An asparagine in a surface loop of the target touches a loop, a strand and a helix of the starting binder all at once. The target is a spore coat protein U (SCPU) domain-containing protein from Azospirillaceae, and the binder is a 65-residue minibinder. All structures and binding effects here are computed rather than measured, and they may be mistaken.

Target sequence: MMRKLSQIAAVMAVALLALANPAGPAQGQASQATLTIRGSVTAECSIGISNNTATVNLTAGQATVPVATVEERCNAANGYVVTVASQNGGSLSSGTASVAYGLQYGDVAAQNGSVATTRAASGQARSTTVSVSVPASPSLPAGEYADTVIISITAK

Starting binder sequence: DDDDEVDPLANNARFRLPDGSIEQPLFLFARVGDDDDDLPRAFARFRRRELRAFLREARRRRRRR

Folding the sequences together gives this model.
């Protein structure tokens, strides 16, 4: 899907350098020649993450605490969107029991286990923290509780 | 064998979708109760299992395009 193939090459810079040539008396060029230089930059998006697995303390609970750092890199000309979504809708599940938890990306709290963050175009990487908060739940049934959070990056 | 596959223990297990977007999983794990296994060992087993499951599902989605 190649919608952004048109780019204007830096023809003016080349033309300025050509004018610095002093071999001027032989400028018999009455007509203009147009040089069209085409270039394209394909949007490339990528995500890095500090760790793909994190532990959460359900017994004592935790205030909003960083669990991973996401490195966003996307040079899309119209910016990009990062979506952070819990597959369990903001719950840690053991299969038989579930505990709601808070999910936050940067300073933005997820609603219904999901948050989308819009970014301006940039050639620079950006680091954003995923944070989790969990109420203390000392009476939870024993077991292993889990959720998968999917972090997506998409060019606009 | 396949260099396209992400190492299940790598931090950056990712899946590129046909529309050009990229999905990066973050697995959250908690253990409640008195277990004989120590937490680091349980964590490692969990991580390996979830990464393998994610990659299996990603390959399945790629074949269905």
């Amino acid at each position: 899907m190649m919608r952004k193939l048109s780019q204007i090459a830096a023809v003016m810079a080349v033309a300025l350098l050509a004018l610095a040539n002093p071999a001027g008396p032989a400028q018999g060029q009455a007509s203009q020649a147009t040089l069209t230089i085409r270039g394209s930059v394909t949007a490339e998006c990528s995500i890095g993450i500090s760790n793909n697995t994190a532990t959460v303390n359900l017994t004592a609970g935790q205030a909003t605490v960083p669990v991973a750092t996401v490195e966003e890199r996307c040079n899309a000309a119209n910016g990009y969107v990062v979506t952070v979504a819990s597959q369990n809708g903001g719950s840690l599940s053991s299969g038989t029991a579930s505990v709601a938890y808070g999910l936050q990306y940067g300073d933005v709290a997820a609603q219904n286990g999901s948050v989308a963050t819009t970014r301006a175009a940039s050639g620079q990487a950006r680091s954003t923290t995923v944070s989790v908060s969990v109420p203390a739940s000392p009476s939870l049934p024993a077991g292993e509780y889990a959720d998968t959070v999917i972090i997506s990056i998409t060019a606009k | 064998d396949d260099d396209d596959e992400v190492d299940p223990l790598a931090n950056n297990a990712r899946f590129r979708l046909p529309d050009g977007s990229i999905e990066q999983p973050l697995f959250l794990f908690a253990r409640v109760g008195d277990d004989d296994d120590d937490l680091p060992r349980a964590f490692a087993r969990f991580r390996r299992r979830e990464l393998r499951a994610f990659l299996r599902e990603a390959r399945r989605r790629r074949r269905r395009r």

That asparagine is the target's Asn52, and it borders a groove between two target strands. The binder's second strand lies in this groove, pairing its backbone with the target's Gly143 to Ile153 on one side and Asn52 to Val56 on the other. Side chains along a strand alternate in direction, so the binder's Leu26, Leu28, Ala30 and Val32 face the target's hydrophobic interior, while Phe27 and Phe29 lie across the flanking strands.

The Asn11Arg mutant shows essentially unchanged predicted binding. In the binder's loop, Asn11 hydrogen bonds to the target's Ser50 backbone and, through its own backbone, to Asn52. Arginine only grazes Ser50, which suggests those bonds contribute little. The edit is not kept.

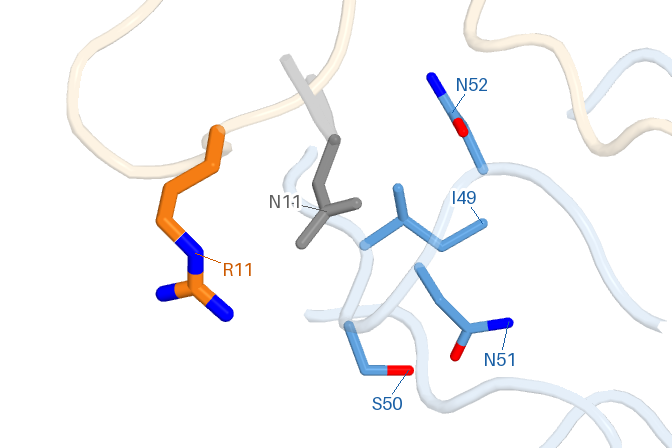
Asn11Arg near the target's Ile49, Ser50, Asn51 and Asn52, with the old side chain gray, the new one orange and target residues blue. The close-ups each come from a single predicted structure, whose polar contacts are dashed; a bond that most other predictions lack is treated as absent in the text.

Relative to the starting design, Gln24Ser makes the predicted interaction stronger. Gln24 points into the groove against the target's Ile47 and Ile49. Serine keeps the Ile47 contact and the backbone bond to Ile151, and the binder's Ala13 and Pro25 gain backbone hydrogen bonds to Asn52. Removing a long polar side chain from between isoleucines may let the binder settle better. This mutant becomes the best design so far.

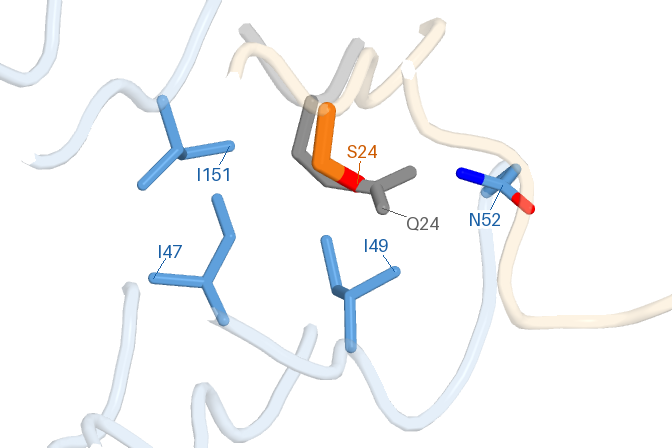
Gln24Ser with the target's Ile47, Ile49, Asn52 and Ile151.

The Phe15Leu/Ser21Thr/Arg31Pro/Arg61Ala mutant gains predicted affinity. At the start of the binding strand, Thr21 keeps serine's contact with the target's Thr154 and adds a hydrogen bond to it. Pro31, like the arginine before it, only skims the target, and positions 15 and 61 make no lasting contact. Elsewhere, the binder's Ile22, Leu28 and Ala30 gain contacts with the target's Ile153, Leu92 and Tyr145, respectively. No single edit can be credited, and all four join Ser24 in the best design so far.

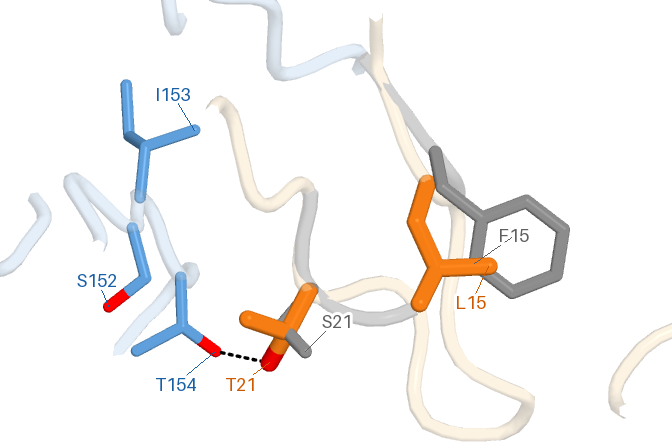
Ser21Thr and Phe15Leu, shown with the target's Ser152, Ile153 and Thr154.

The Asn11Arg/Glu23Arg/Ser24Thr/Pro25Leu mutant shows greatly reduced predicted binding. Arg23 adds a hydrogen bond to the target's Ser152, and Thr24 rests against Ile47 and Ile151, while Arg11 gives up a contact with Asn51. Leu25 loses proline's backbone bond to Asn52, and the binder's Leu26 and Leu28 shed some hydrophobic partners. New local contacts can evidently accompany a poorer fit farther along the strand.

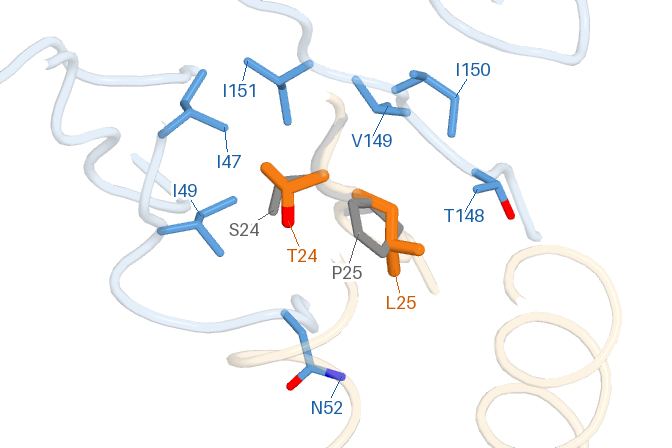
Ser24Thr and Pro25Leu among the target's Ile47, Ile49, Asn52 and Thr148 to Ile151.

Compared with the best design so far, Pro25Leu alone makes the predicted interaction much weaker, so it could account for the previous result. The backbone bond to the target's Asn52 disappears again, and leucine brushes several residues without nestling against any. Leucine has the same backbone carbonyl to offer, so proline's ring probably matters by holding the strand in a shape that presents it.

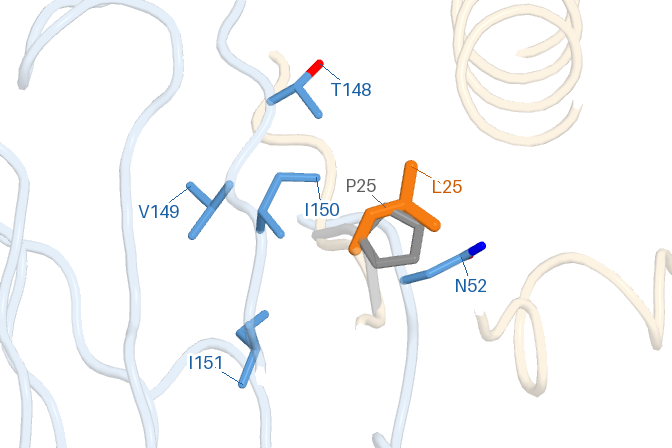
Pro25Leu beside the target's Asn52 and Thr148 to Ile151.

The Ala10Gly mutant keeps about the same predicted affinity. Either residue in this binder loop makes only glancing contact with the target's Asn52, so the methyl group seems dispensable. Ala10 stays.

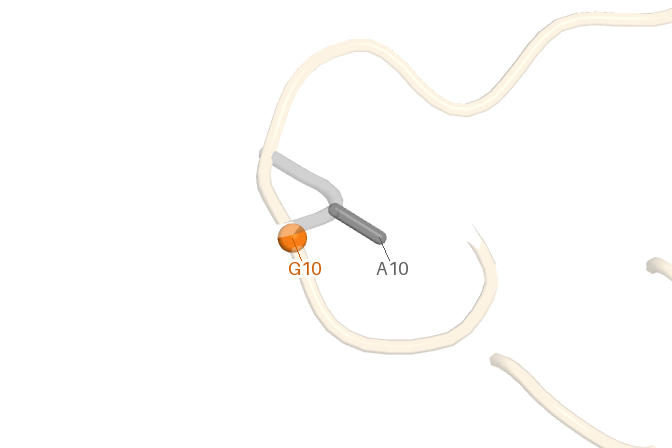
Ala10Gly, with no target residue near enough to be drawn.

The Glu23Lys/Pro25Gln/Leu28Ser/Val32Phe mutant shows far poorer predicted binding, and the complex cannot be modelled reliably. Only the old contacts can guide us. Leu28 fills a pocket formed by the target's Val56, Leu92, Tyr101, Val132 and Val149, which a small polar serine would leave partly empty. The mutant also removes Pro25, reverses a charge beside the target's Ile150 and enlarges Val32, so the cause remains open.

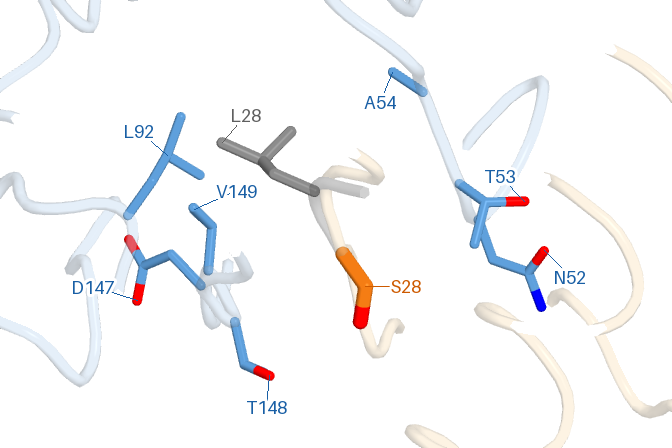
Leu28Ser with the target's Asn52 to Ala54, Leu92 and Asp147 to Val149.

Against the best design so far, Leu26Phe/Phe29Lys/Val32Thr/Ala42Gly makes the predicted interaction far weaker. Leu26 reaches the target's Ala68 and Val130. Phenylalanine loses Val130 and spreads against Ile49, Asn51, Ala54 and Val67, while the binder's loop loses backbone bonds to Asn52, perhaps through crowding. Lys29 drops the contact with the target's Glu144 despite its opposite charge, and Thr32 trades hydrophobic contacts for a hydrogen bond to Gly143. Position 42, in the helix, has no stable contact.

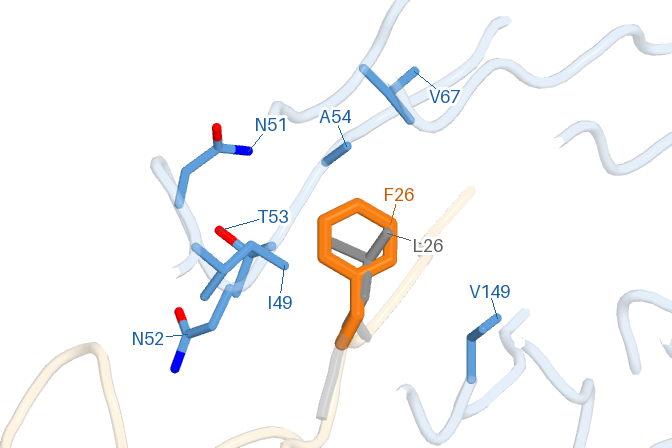
Leu26Phe among the target's Ile49, Asn51 to Ala54, Val67 and Val149.

The Leu26Phe/Leu28Phe/Phe29Leu/Val32Thr mutant loses much of its predicted affinity. Phe26 again misses the target's Val130, and Phe28 exchanges Val56 and Leu92 for Ala54 and Val67. Leu29 loses the backbone bond to Val56 and the contact with Glu144, while Thr32 hydrogen bonds to the backbone of Pro141 and Gly143 but leaves Leu140 and Ala142. The rings may be too bulky for the groove, though neither is tested alone.

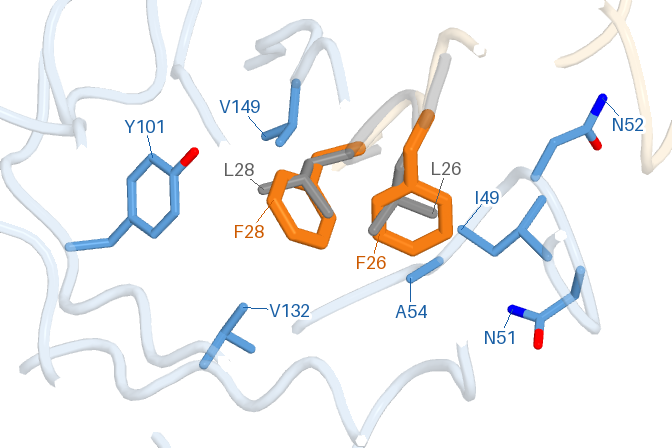
Leu26Phe and Leu28Phe with the target's Ile49, Asn51, Asn52, Ala54, Tyr101, Val132 and Val149.

The Ala13Ser/Thr21Tyr/Ile22His/Pro31Gln mutant shows sharply reduced predicted binding. Tyr21 loses threonine's hold on the target's Thr154, although His22 stays against Ile153 and adds a hydrogen bond to the Cys45 backbone. Gln31 hardly reaches the target. Ser13 no longer bonds to Asn52, and its binder neighbors Asn12 and Arg14 also lose hydrogen bonds, suggesting that the loop has loosened.

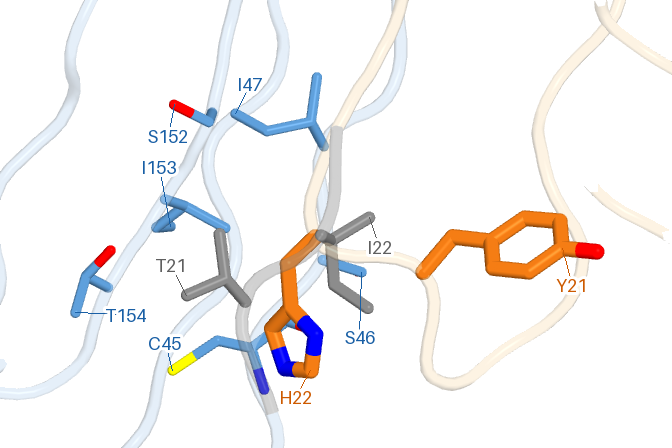
Ile22His and Thr21Tyr with the target's Cys45 to Ile47 and Ser152 to Thr154.

Relative to the best design so far, Phe27Arg makes the predicted interaction much weaker. Phe27 spans the target's Thr53 and Thr148, one on each flanking strand, while its backbone pairs with Asn52 and Ala54. Arginine retains all of this and adds a hydrogen bond to Thr148, but the binder's loop loses bonds and its Leu28 leaves the target's Leu92. A flexible charged chain probably covers the threonine methyl groups less well than a flat ring.

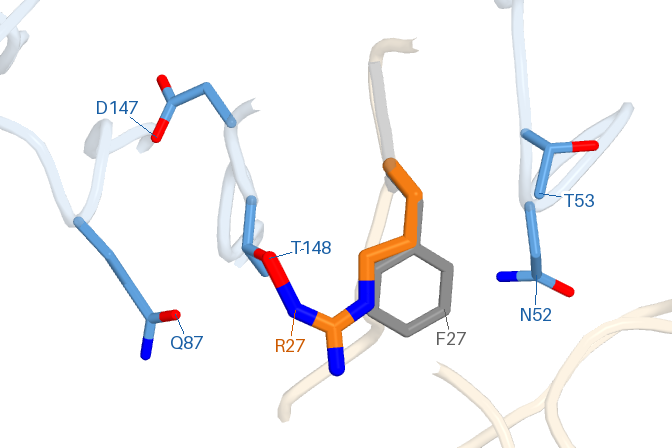
Phe27Arg near the target's Asn52, Thr53, Gln87, Asp147 and Thr148.

The Phe27Ala mutant also suffers a large loss of predicted affinity. The backbone pairing survives, but alanine reaches neither of the target's threonines, and the binder's Arg49 loses its salt bridge to the target's Glu144. With no charge introduced, this points to the missing ring itself.

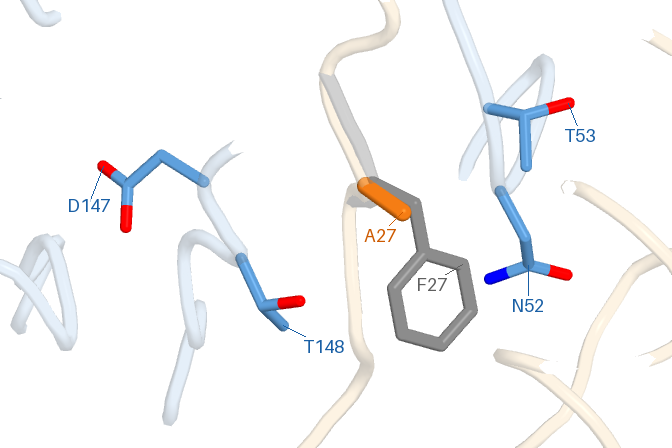
Phe27Ala with the target's Asn52, Thr53, Asp147 and Thr148.

The Arg14Gln/Glu23Arg/Phe29Leu/Pro31Val mutant shows much poorer predicted binding. Gln14 keeps arginine's hydrogen bond to the target's Ile47 backbone but loses the one to Ser46. Leu29 remains paired with Ala54 and Val56 yet falls short of Glu144, while positions 23 and 31 change little in their contacts. The binder's loop also lets go of Asn52, so several losses may contribute.

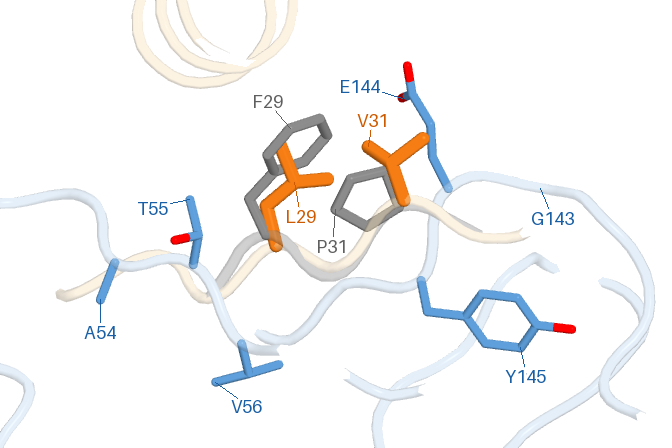
Phe29Leu and Pro31Val beside the target's Ala54 to Val56 and Gly143 to Tyr145.

Compared with the best design so far, Phe29Val makes the predicted interaction far weaker. Valine suits strands and preserves both the backbone bonds and the contact with the target's Glu144, so its own contacts do not explain the drop. The binder's helix, however, loses the Arg49 salt bridge and the contact of Phe46 with the target's Thr53. The ring may help to seat that helix.

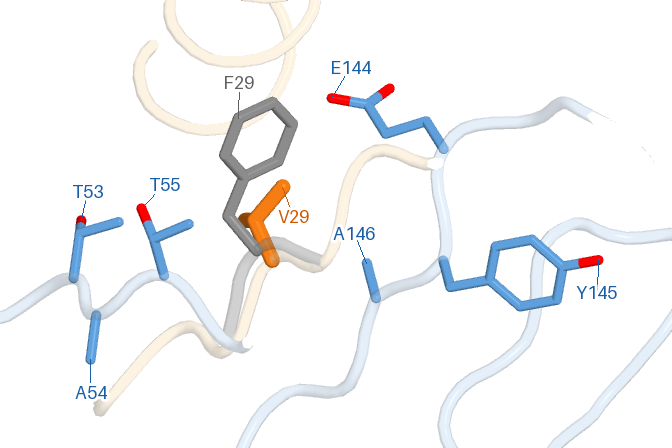
Phe29Val between the target's Thr53 to Thr55 and Glu144 to Ala146.

The Asn11Tyr/Thr21Ser/Pro25Thr/Leu28Tyr mutant loses a great deal of predicted affinity, and no dependable binding mode emerges. Tyrosine at position 28 would bring extra bulk and a hydroxyl into leucine's hydrophobic pocket. Losing Pro25 is another plausible cause, and the edits also replace the residues touching the target's Asn51 and Thr154.

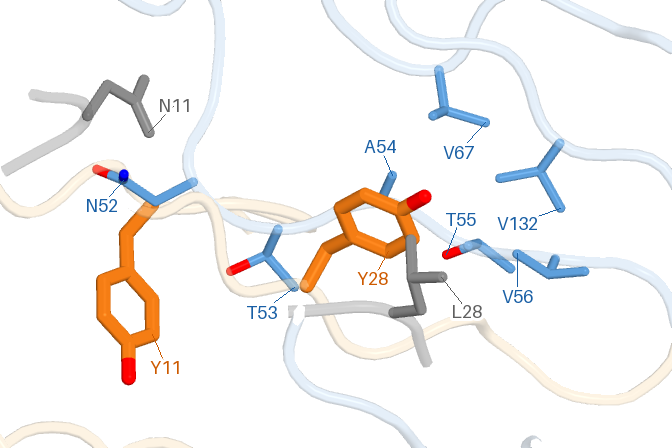
Leu28Tyr and Asn11Tyr laid onto the earlier design's pose, with the target's Asn52 to Val56, Val67 and Val132.

The Asn11Leu/Glu23His/Ser24Glu/Leu28Tyr mutant shows greatly reduced predicted binding, again with its placement uncertain. Pro25 is intact this time, which adds to the suspicion about Tyr28. Yet Glu24 would put a charge among the target's isoleucines, where burying it should be costly, so neither edit can be singled out.

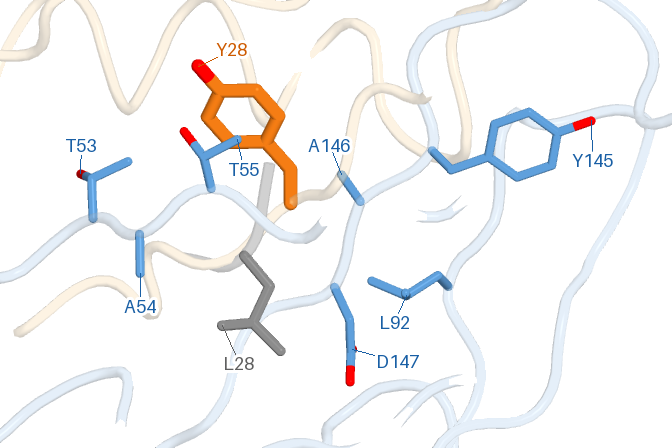
Leu28Tyr laid onto the earlier design's pose, with the target's Thr53 to Thr55, Leu92 and Tyr145 to Asp147.

Against the best design so far, Phe27Lys makes the predicted interaction much weaker. Like arginine, lysine touches the target's Thr53 and Thr148 and hydrogen bonds to the latter. In the binder's helix, Phe46 loses the target's Thr53 and Ala146, and Leu51 loses Asn52. Together, the edits at position 27 suggest that neither length nor a hydrogen bond replaces a large nonpolar ring.

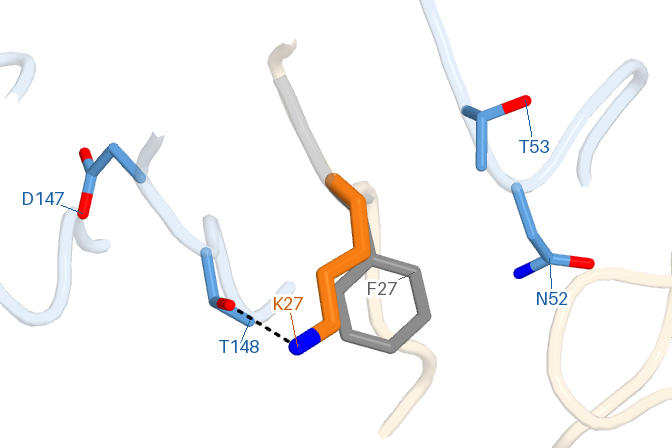
Phe27Lys with the target's Asn52, Thr53, Asp147 and Thr148.

The Glu23Asp/Ser24Leu/Leu26Val/Arg49His mutant falls steeply in predicted affinity and yields no trustworthy model of the complex. Valine may be too short to reach the target's Ala68 and Val130, and leucine may crowd the space that suits Ser24. Asp23 shortens the side chain lying on the target's Ile150, and histidine is unlikely to sustain the salt bridge to Glu144. These remain untested explanations.

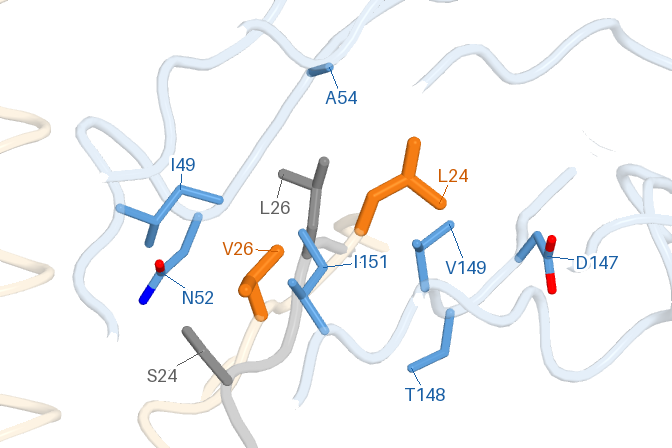
Leu26Val and Ser24Leu with the target's Ile49, Asn52, Ala54, Asp147 to Val149 and Ile151.

The Val32Leu mutant shows about the same predicted binding. At the far end of the strand, leucine keeps the backbone bond to the target's Gly143 and the contacts with Leu140 and Tyr145, while giving up Leu58 and Ala142. This end of the groove seems to tolerate either aliphatic shape, and Val32 stays.

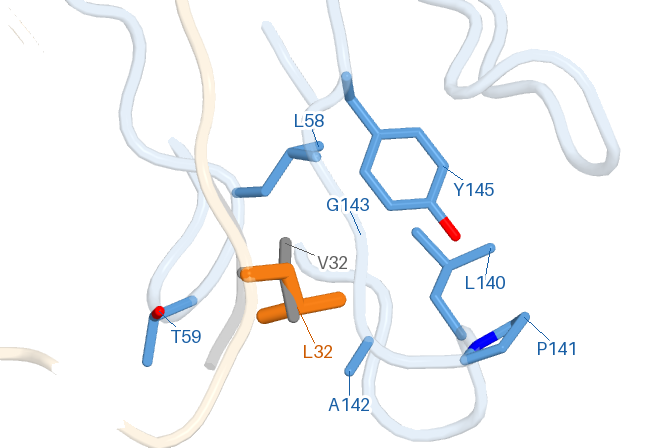
Val32Leu among the target's Leu58, Thr59, Leu140 to Gly143 and Tyr145.

The best design overall carries Phe15Leu/Ser21Thr/Gln24Ser/Arg31Pro/Arg61Ala. It is predicted to bind far better than the starting design, and its interface is modelled with confidence.

Final binder sequence: DDDDEVDPLANNARLRLPDGTIESPLFLFAPVGDDDDDLPRAFARFRRRELRAFLREARRARRRR

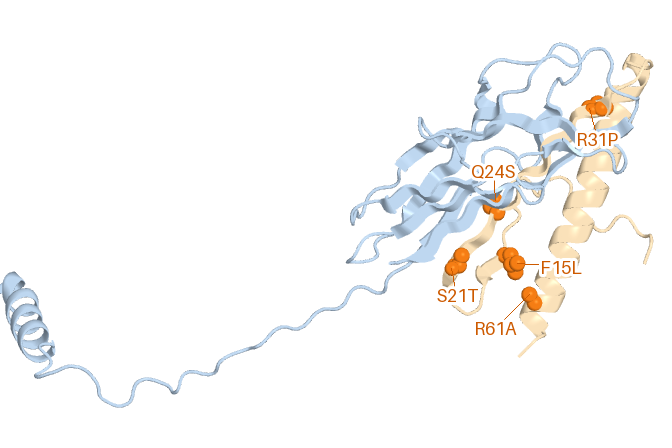
The final complex, with the target pale blue, the binder pale orange and the side chains that differ from the start as orange spheres.

For this target, the predictions favor a strand that pairs with both edges of the groove, supported by a loop and a helix that meet the target around Asn52. On the binder's inward face they favor a small serine at 24, leucines at 26 and 28, and valine or leucine at 32, although the case for the two leucines rests on combined edits. Single edits support proline at 25 and phenylalanine at 27 and 29. Thr21, bonded to the target's Thr154, belongs to a favorable combination, while positions 10 and 11 tolerate the single edits tried. The changes to avoid are replacing the proline or either phenylalanine, even in exchange for a hydrogen bond, and probably placing aromatic, charged or large polar side chains inside the groove.